The target is a threonyl-tRNA synthetase editing domain-containing protein from Nocardia.

Target sequence: MRILSSRCRKFVYTVTTPSPAAVDLDPLSIGTVNRFDECLFLMVGAEREDVRLGSRPVKVIRRTMTKTAAQCVVINGFSHLAHPCDRPHAETALDVLQTLTAALQGRGISVHLMPFGWNKRWTAEVLDGEWEQRVDYLTPSPLSSQHAAGPTSPMRHHAPI

Starting minibinder sequence: MKEISLKPPEVSEFLIKLAKEGAKTVLPIILSSDDDDDDGGFRIRVTPGEDSLTIHFESRYDW

Here is the predicted structure of the unmutated complex.
């Protein structure tokens, strides 16, 4: 998962046109102006193995909120932020974003998930500072998760299947 | 400031550079960019303020 964080004084967006992966929207919400003040705007590139991240995305986002005094979170799924080799199918990406949204909300955070699969026009007034503009690269732990059910032998595979 | 048009691979690189290195590092890129009317699928304009940076973004291929 790649998280591009922008601490905004003001954030404003509209949805414009659907992509093939667009979720159904109330027709009245198309072109409607959505406004947020004092928010942490997140562009999130979901990646194939993100289910293995556990609570790490939530921990990073909460720390950034604390450091920037953000009052709410706005999430934009952005497929082009993901590493090209790790970009999941749209259904997997939606599930990752919905799971992250629910996990943040379960901790009492005000979260807005922007409509998945819709093209957007947005404006962000991003504050200056070390924490106000960040990129976080979250990669699942290699091998150790795959070896959890393996033999307890610490050495090389000296007994093929 | 000038509106720049970016193709999908370039958008993430630009936004990541902006976040890591700050607005001052991308201003030379914006000022030196050719204003060719190539609609690369993403339009970005960056306007500096006193204590902030205003980013205008339009996507055609986002999900």
């Amino acid at each position: 998962m790649r998280i591009l964080s922008s601490r905004c004084r003001k954030f404003v967006y509209t949805v414009t046109t659907p992509s093939p992966a667009a979720v159904d929207l109330d027709p009245l919400s198309i072109g409607t102006v959505n406004r947020f003040d004092e928010c942490l705007f997140l562009m999130v590139g979901a990646e194939r193995e993100d289910v293995r991240l556990g609570s790490r995305p939530v921990k990073v986002i909460r720390r950034t909120m604390t450091k920037t005094a953000a009052q709410c979170v706005v999430i934009n799924g952005f497929s082009h932020l993901a590493h090209p080799c790790d970009r999941p199918h749209a259904e997997t990406a939606l599930d990752v974003l919905q799971t992250l949204t629910a996990a943040l909300q379960g901790r009492g955070i005000s979260v807005h998930l922007m409509p998945f699969g819709w093209n957007k026009r947005w404006t962000a007034e991003v504050l200056d500072g070390e924490w106000e503009q960040r990129v976080d690269y979250l990669t699942p732990s290699p091998l150790s998760s795959q070896h959890a059910a393996g033999p307890t032998s610490p050495m090389r595979h000296h007994a093929p299947i | 400031m000038k509106e720049i048009s970016l193709k999908p691979p370039e958008v993430s690189e630009f936004l990541i550079k902006l976040a890591k290195e700050g607005a001052k590092t991308v201003l030379p890129i914006i000022l030196s960019s050719d204003d060719d009317d190539d609609d690369g699928g993403f339009r970005i304009r960056v306007t500096p303020g006193e204590d902030s940076l205003t980013i205008h973004f339009e996507s055609r291929y986002d999900w």

All structures and outcomes here are computed predictions, not laboratory measurements.

The first design mutates binder Leu15 to Trp, Glu58 to Trp and Ser59 to Asn. Leu15, in the first helix, rests against target Met43; Glu58, in the third strand, forms a salt bridge with target Arg121; and Ser59, just beyond, hydrogen-bonds to target Asn119 and Lys120. Against the target, this form is predicted to perform worse than the running best, the starting sequence. Trp15 reaches target Leu4 and Trp122, but the salt bridge and the bond to Asn119 disappear, which may outweigh the added packing.

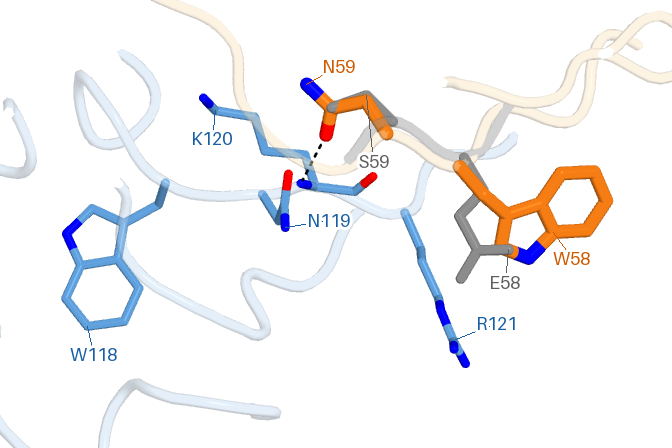
Binder Ser59 to Asn and Glu58 to Trp near target Asn119, Lys120 and Arg121, with old side chains gray, new ones orange and target residues blue. Only one of the repeated predictions is pictured each time, with dashes for its possible hydrogen bonds; only those that persist from model to model count as bonds in the text.

The next design combines Val11 to Ile, Leu18 to Gln and Phe57 to Asp. On the helix, Val11 contacts target Phe78 and Leu18 grazes target Gln133; on the third strand, Phe57 lies against target Phe78 and Trp122. Relative to the running best, the mutations make a far poorer predicted binder. No reliable bound arrangement emerges. Placing a charge among aromatic rings is a plausible cause, although it is not tested alone.

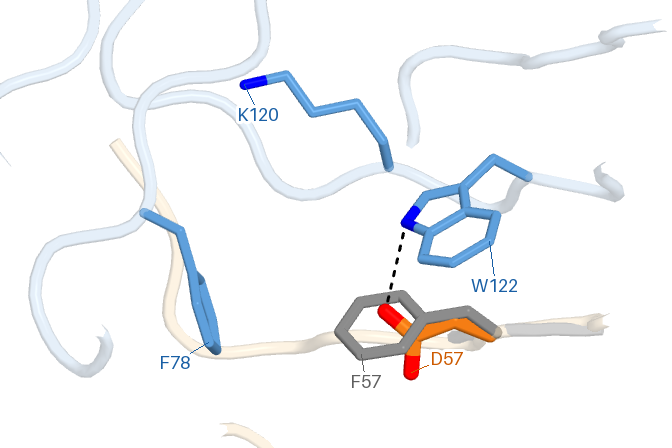
Binder Phe57 to Asp beside target Phe78 and Trp122.

Phe57 to Trp comes with two loop mutations, Glu50 to His and Trp63 to Asn, at residues that only brush target Asp128 and Ser19, respectively. The model suggests that these leave affinity about where it was, and they are not kept. Trp57 retains both aromatic partners and adds target Met43, while Asn63 meets target Phe78 and binder Ser12 loses its packing against target Leu81. Position 57 appears to tolerate a larger ring.

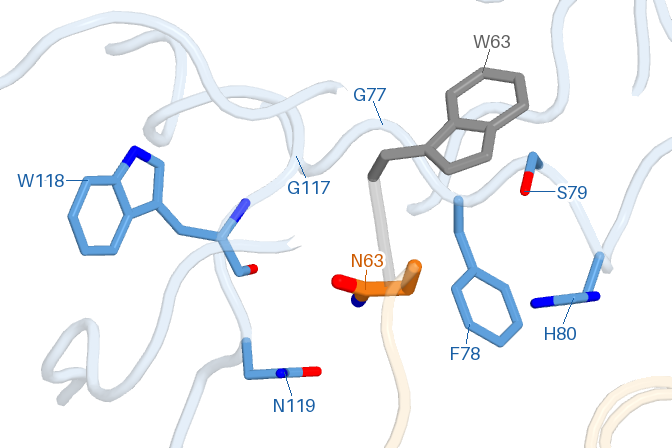
Binder Trp63 to Asn near target Phe78, His80 and Asn119.

Another design joins Phe57 to His with Ala19 to Leu and Thr54 to Ala. Helical Ala19 sits against target Gln133 and Arg134, and Thr54, on the third strand, skims target residues 123 to 125. This binder is predicted to underperform the running best by a wide margin. It cannot be placed confidently on the target; polarity at position 57 or crowding at position 19 could be responsible.

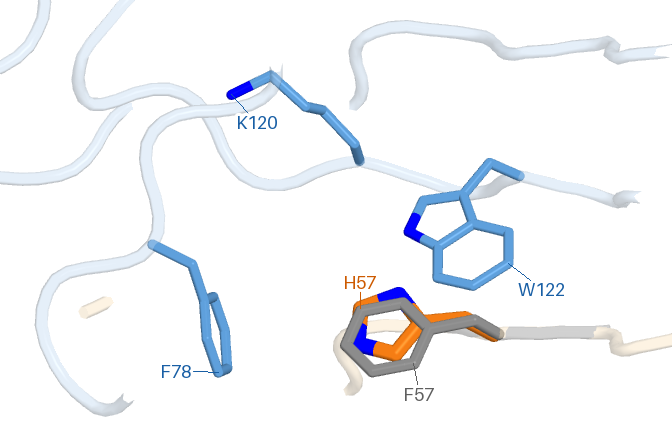
Binder Phe57 to His beside target Phe78 and Trp122.

Pro8 to Asn, Arg60 to Pro and Asp62 to Gln follow. Pro8, in the first helix, leans on target His80; in the binder's tail, Arg60 grazes target Asn119 and Asp62 has no stable partner. With these mutations in the sequence, affinity is expected to be lower. New hydrogen bonds reach target His80, Asn76, Gly77, Gly117 and Asn119, though binder Ser59 loses its own bond to Asn119. Removing one proline and adding another may cost more in backbone conformation than those bonds repay.

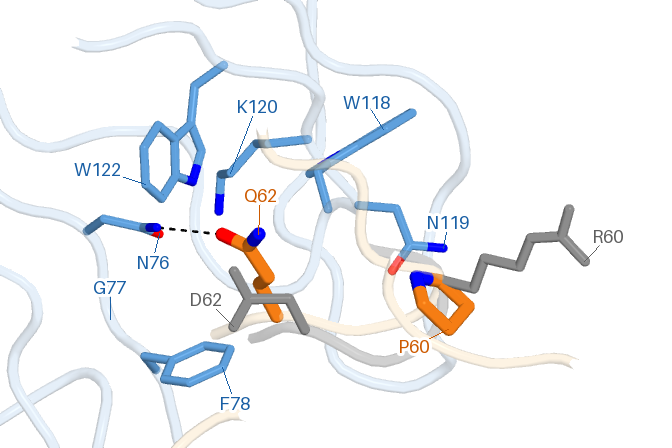
Binder Asp62 to Gln and Arg60 to Pro near target Asn76, Phe78 and Asn119.

Arg43 to Gln alters a second-strand residue with no lasting target contact. This form performs worse than the running best in the prediction. Gln43 does not engage the target either, so the contacts offer no explanation.

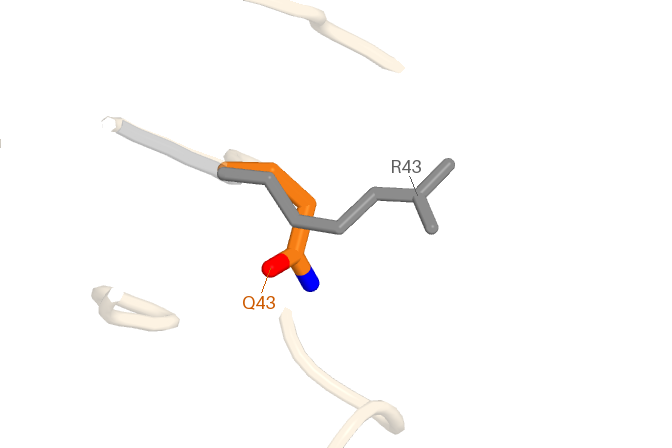
Binder Arg43 to Gln, with no target residue close enough to draw.

Phe42 to Trp changes the neighbouring residue, which contacts target Phe78 and His80. Relative to the running best, it yields a better predicted binder and is carried forward. Trp42 keeps the same partners, and its larger ring may cover them more fully, even though binder Ser12 and Phe57 lose packing against target Leu81 and Phe78, respectively.

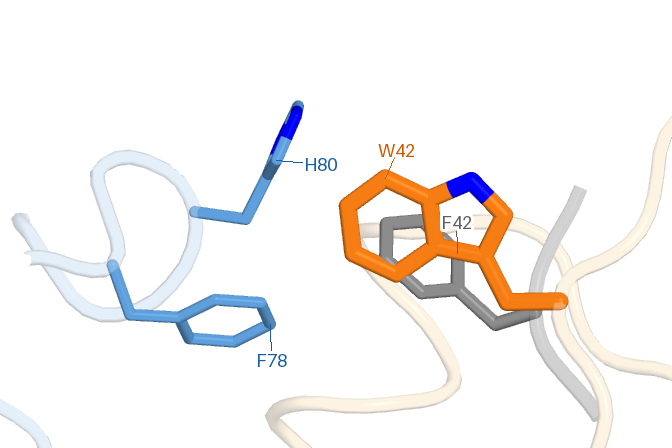
Binder Phe42 to Trp beside target Phe78 and His80.

On this background come Ile16 to Val, Thr54 to Ile and Asp62 to Glu. Helical Ile16 touches target Leu81 and Val135, whereas the other two make little or no contact. The model suggests that affinity falls far below its previous level. Val16 keeps only Val135, Ile54 meets target Glu125, and the Glu62 backbone bonds to target Asn119. Losing Leu81 might matter, but no single mutation can be blamed.

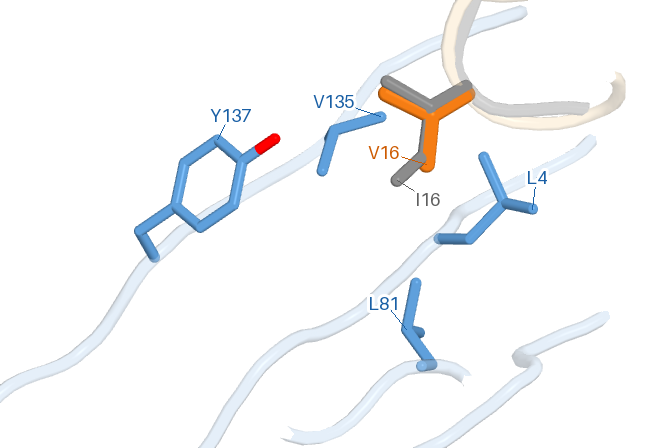
Binder Ile16 to Val near target Leu81 and Val135.

Glu58 to Leu replaces the strand residue paired with target Arg121. The resulting binder is predicted to fall far short of the running best. Leucine still lies against the arginine but cannot form a salt bridge, and adjacent binder Ser59 loses hydrogen bonds to target Asn119 and Lys120. As with tryptophan here, packing seems a poor substitute for complementary charge.

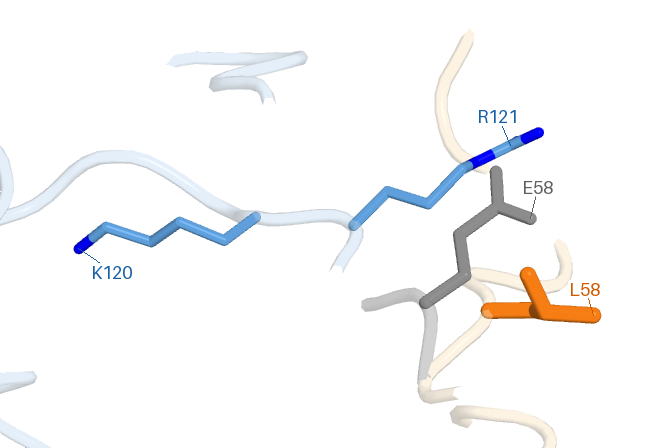
Binder Glu58 to Leu beside target Lys120 and Arg121.

Glu58 to Asp is then combined with Ser12 to Arg and Tyr61 to Phe. Helical Ser12 hydrogen-bonds to the backbone of target His80 and Leu81, and the Tyr61 backbone, in the tail, bonds to target Asn119. Once these are in place, computed affinity is much lower. Asp58 preserves the salt bridge and Phe61 the backbone bond, but Arg12 approaches target Arg2 and Arg87, and binder Ser59 again releases Asn119. Charge repulsion and the shorter acid may both contribute.

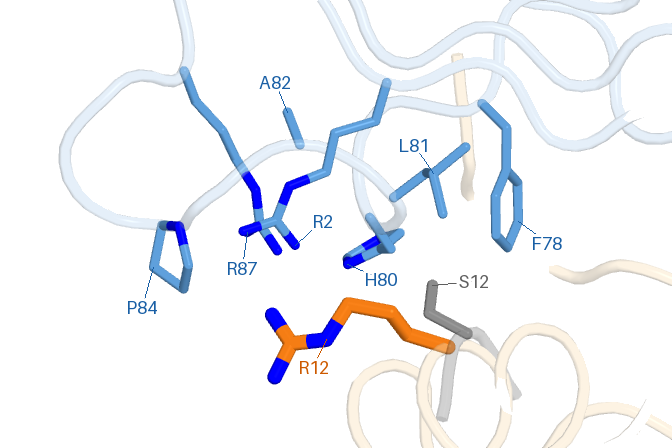
Binder Ser12 to Arg near target Arg2, His80, Leu81 and Arg87.

The next design carries Ser12 to Ala, Ile16 to Val and Phe57 to Leu. In the running best, Ser12 bonds to the target backbone, Ile16 touches target Leu81 and Val135, and Phe57 contacts target Trp122. Against the target, this form is predicted to perform better, and it becomes the running best. Ala12 nestles against target Phe78 and His80, binder Pro9 gains contact with His80, Val16 retains Val135, and Leu57 retains Trp122. Smaller nonpolar side chains may let the helix settle closer, though the credit belongs to the set. Val16, present in an earlier losing design, is evidently tolerable in this company.

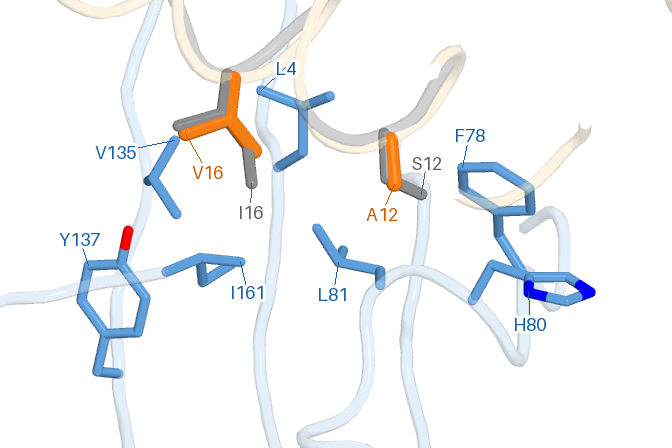
Binder Ile16 to Val and Ser12 to Ala near target Phe78, His80 and Val135.

Pro9 to Asp changes the helix residue now touching target His80. The result is a roughly equivalent predicted binder, which is not adopted. Asp9 adds a hydrogen bond to His80 and a salt bridge with target Arg87, gains perhaps cancelled by the cost of stripping water from the charges.

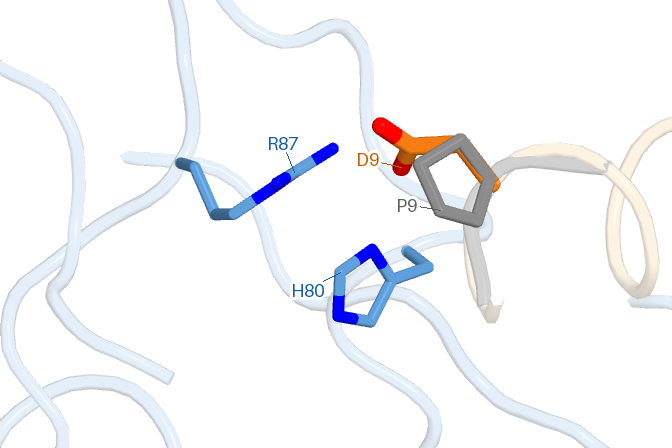
Binder Pro9 to Asp beside target His80 and Arg87.

Arg60 to Glu reverses the charge of a tail residue in marginal contact with target Asn119. The model suggests that this leaves affinity far lower than before. Glu60 makes the same faint contact, so the drop has no evident source at the interface.

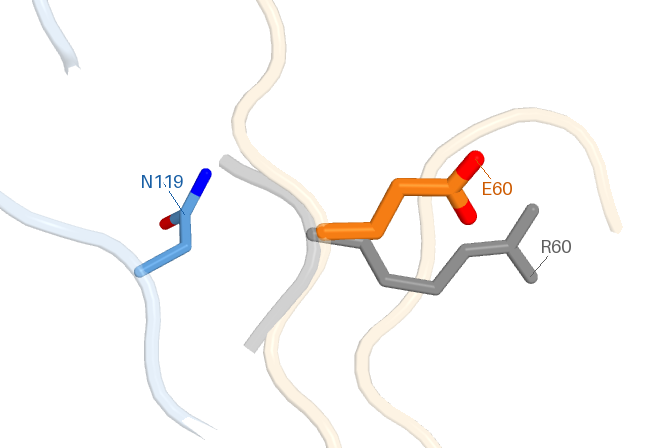
Binder Arg60 to Glu near target Asn119.

Pro9 to Asp returns with Ala23 to Pro and Thr54 to Ile. Pro9 touches target His80, Ala23 in the second helix has no steady partner, and Thr54 skims the target strand. This binder approximately matches the running best in predicted binding and is set aside. Asp9 again pairs with target Arg87, Ile54 meets target Glu125, and the tail gains packing, all without apparent benefit.

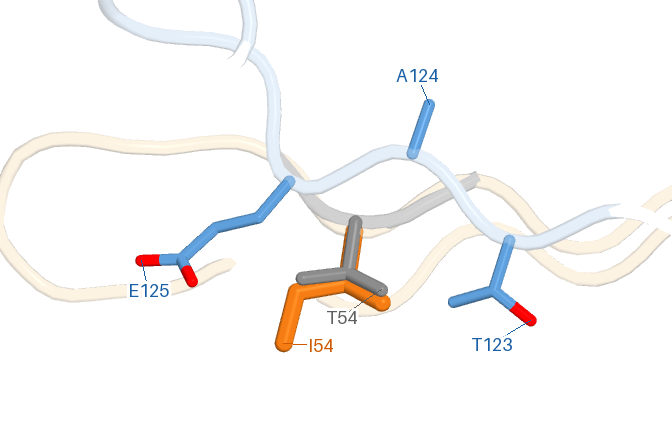
Binder Thr54 to Ile beside target Thr123, Ala124 and Glu125.

Ser59 to Leu replaces the loop residue that hydrogen-bonds to target Asn119 and the Lys120 backbone. With leucine in the sequence, affinity is expected to be much lower. Leu59 touches Asn119 but loses all these bonds, including the one between backbones. The site probably needs serine's small size as well as its hydroxyl, consistent with the earlier design containing asparagine.

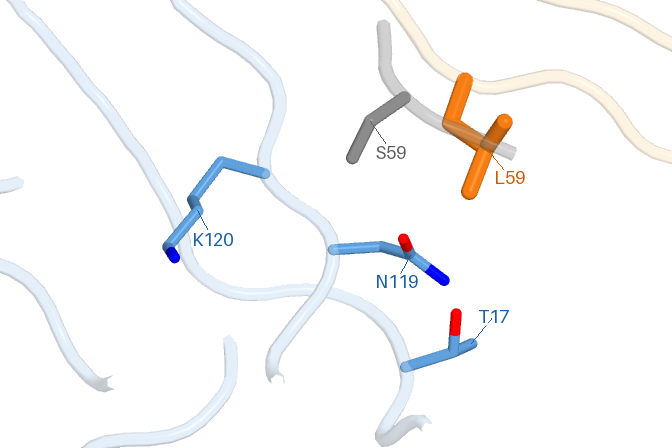
Binder Ser59 to Leu near target Thr17, Asn119 and Lys120.

Pro8 to Ala alters a helix residue resting on target His80. This form is predicted to perform worse than the running best. Ala8 keeps the contact, as asparagine did, suggesting that proline's value lies in shaping the start of the helix.

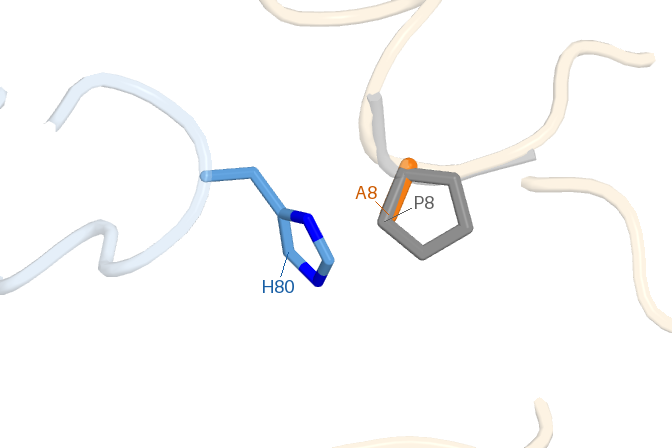
Binder Pro8 to Ala beside target His80.

Leu53 to Tyr changes a third-strand residue whose backbone pairs with target Val126. Relative to the running best, it makes a comparable predicted binder and is not retained. Tyr53 preserves the pairing, adds packing and hydrogen-bonds to target Gln133, so the backbone may matter more here than the side chain.

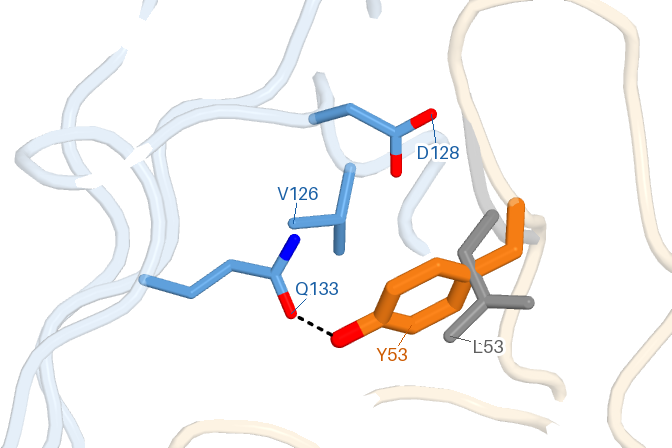
Binder Leu53 to Tyr near target Val126, Asp128 and Gln133.

The best design overall carries Ser12 to Ala, Ile16 to Val, Phe42 to Trp and Phe57 to Leu. It is predicted to bind far better than the start, with a confidently modelled interface.

Final sequence: MKEISLKPPEVAEFLVKLAKEGAKTVLPIILSSDDDDDDGGWRIRVTPGEDSLTIHLESRYDW

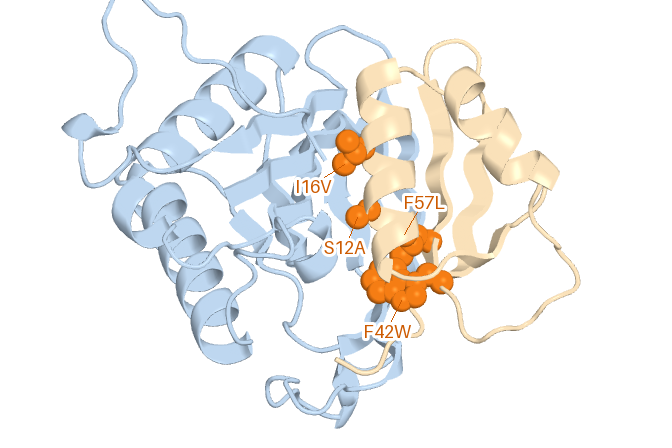
The final complex, with the target pale blue, the binder pale orange and side chains that differ from the start as orange spheres.

The predictions favor a binder whose residues 51 to 59 pair, backbone to backbone, with the target stretch from Lys120 to Asp128. Along it, they favor glutamate at 58 opposite target Arg121, serine at 59 beside target Asn119, and a hydrophobic residue at 57 against target Trp122. Binder Asp51 also pairs with target Arg9, although that position is untested. Around target Phe78 and His80, they favor tryptophan at 42 and proline at 8, while alanine at 12, valine at 16 (against target Val135) and leucine at 57 are supported as a group.

The predictions disfavor replacing binder Arg43 with glutamine or Arg60 with glutamate, despite their scant contacts. Less certainly, they argue against aspartate or histidine at 57 and against a positive charge at 12, near the target's arginines. Extra contacts at positions 9, 53 and 54 bring no predicted gain.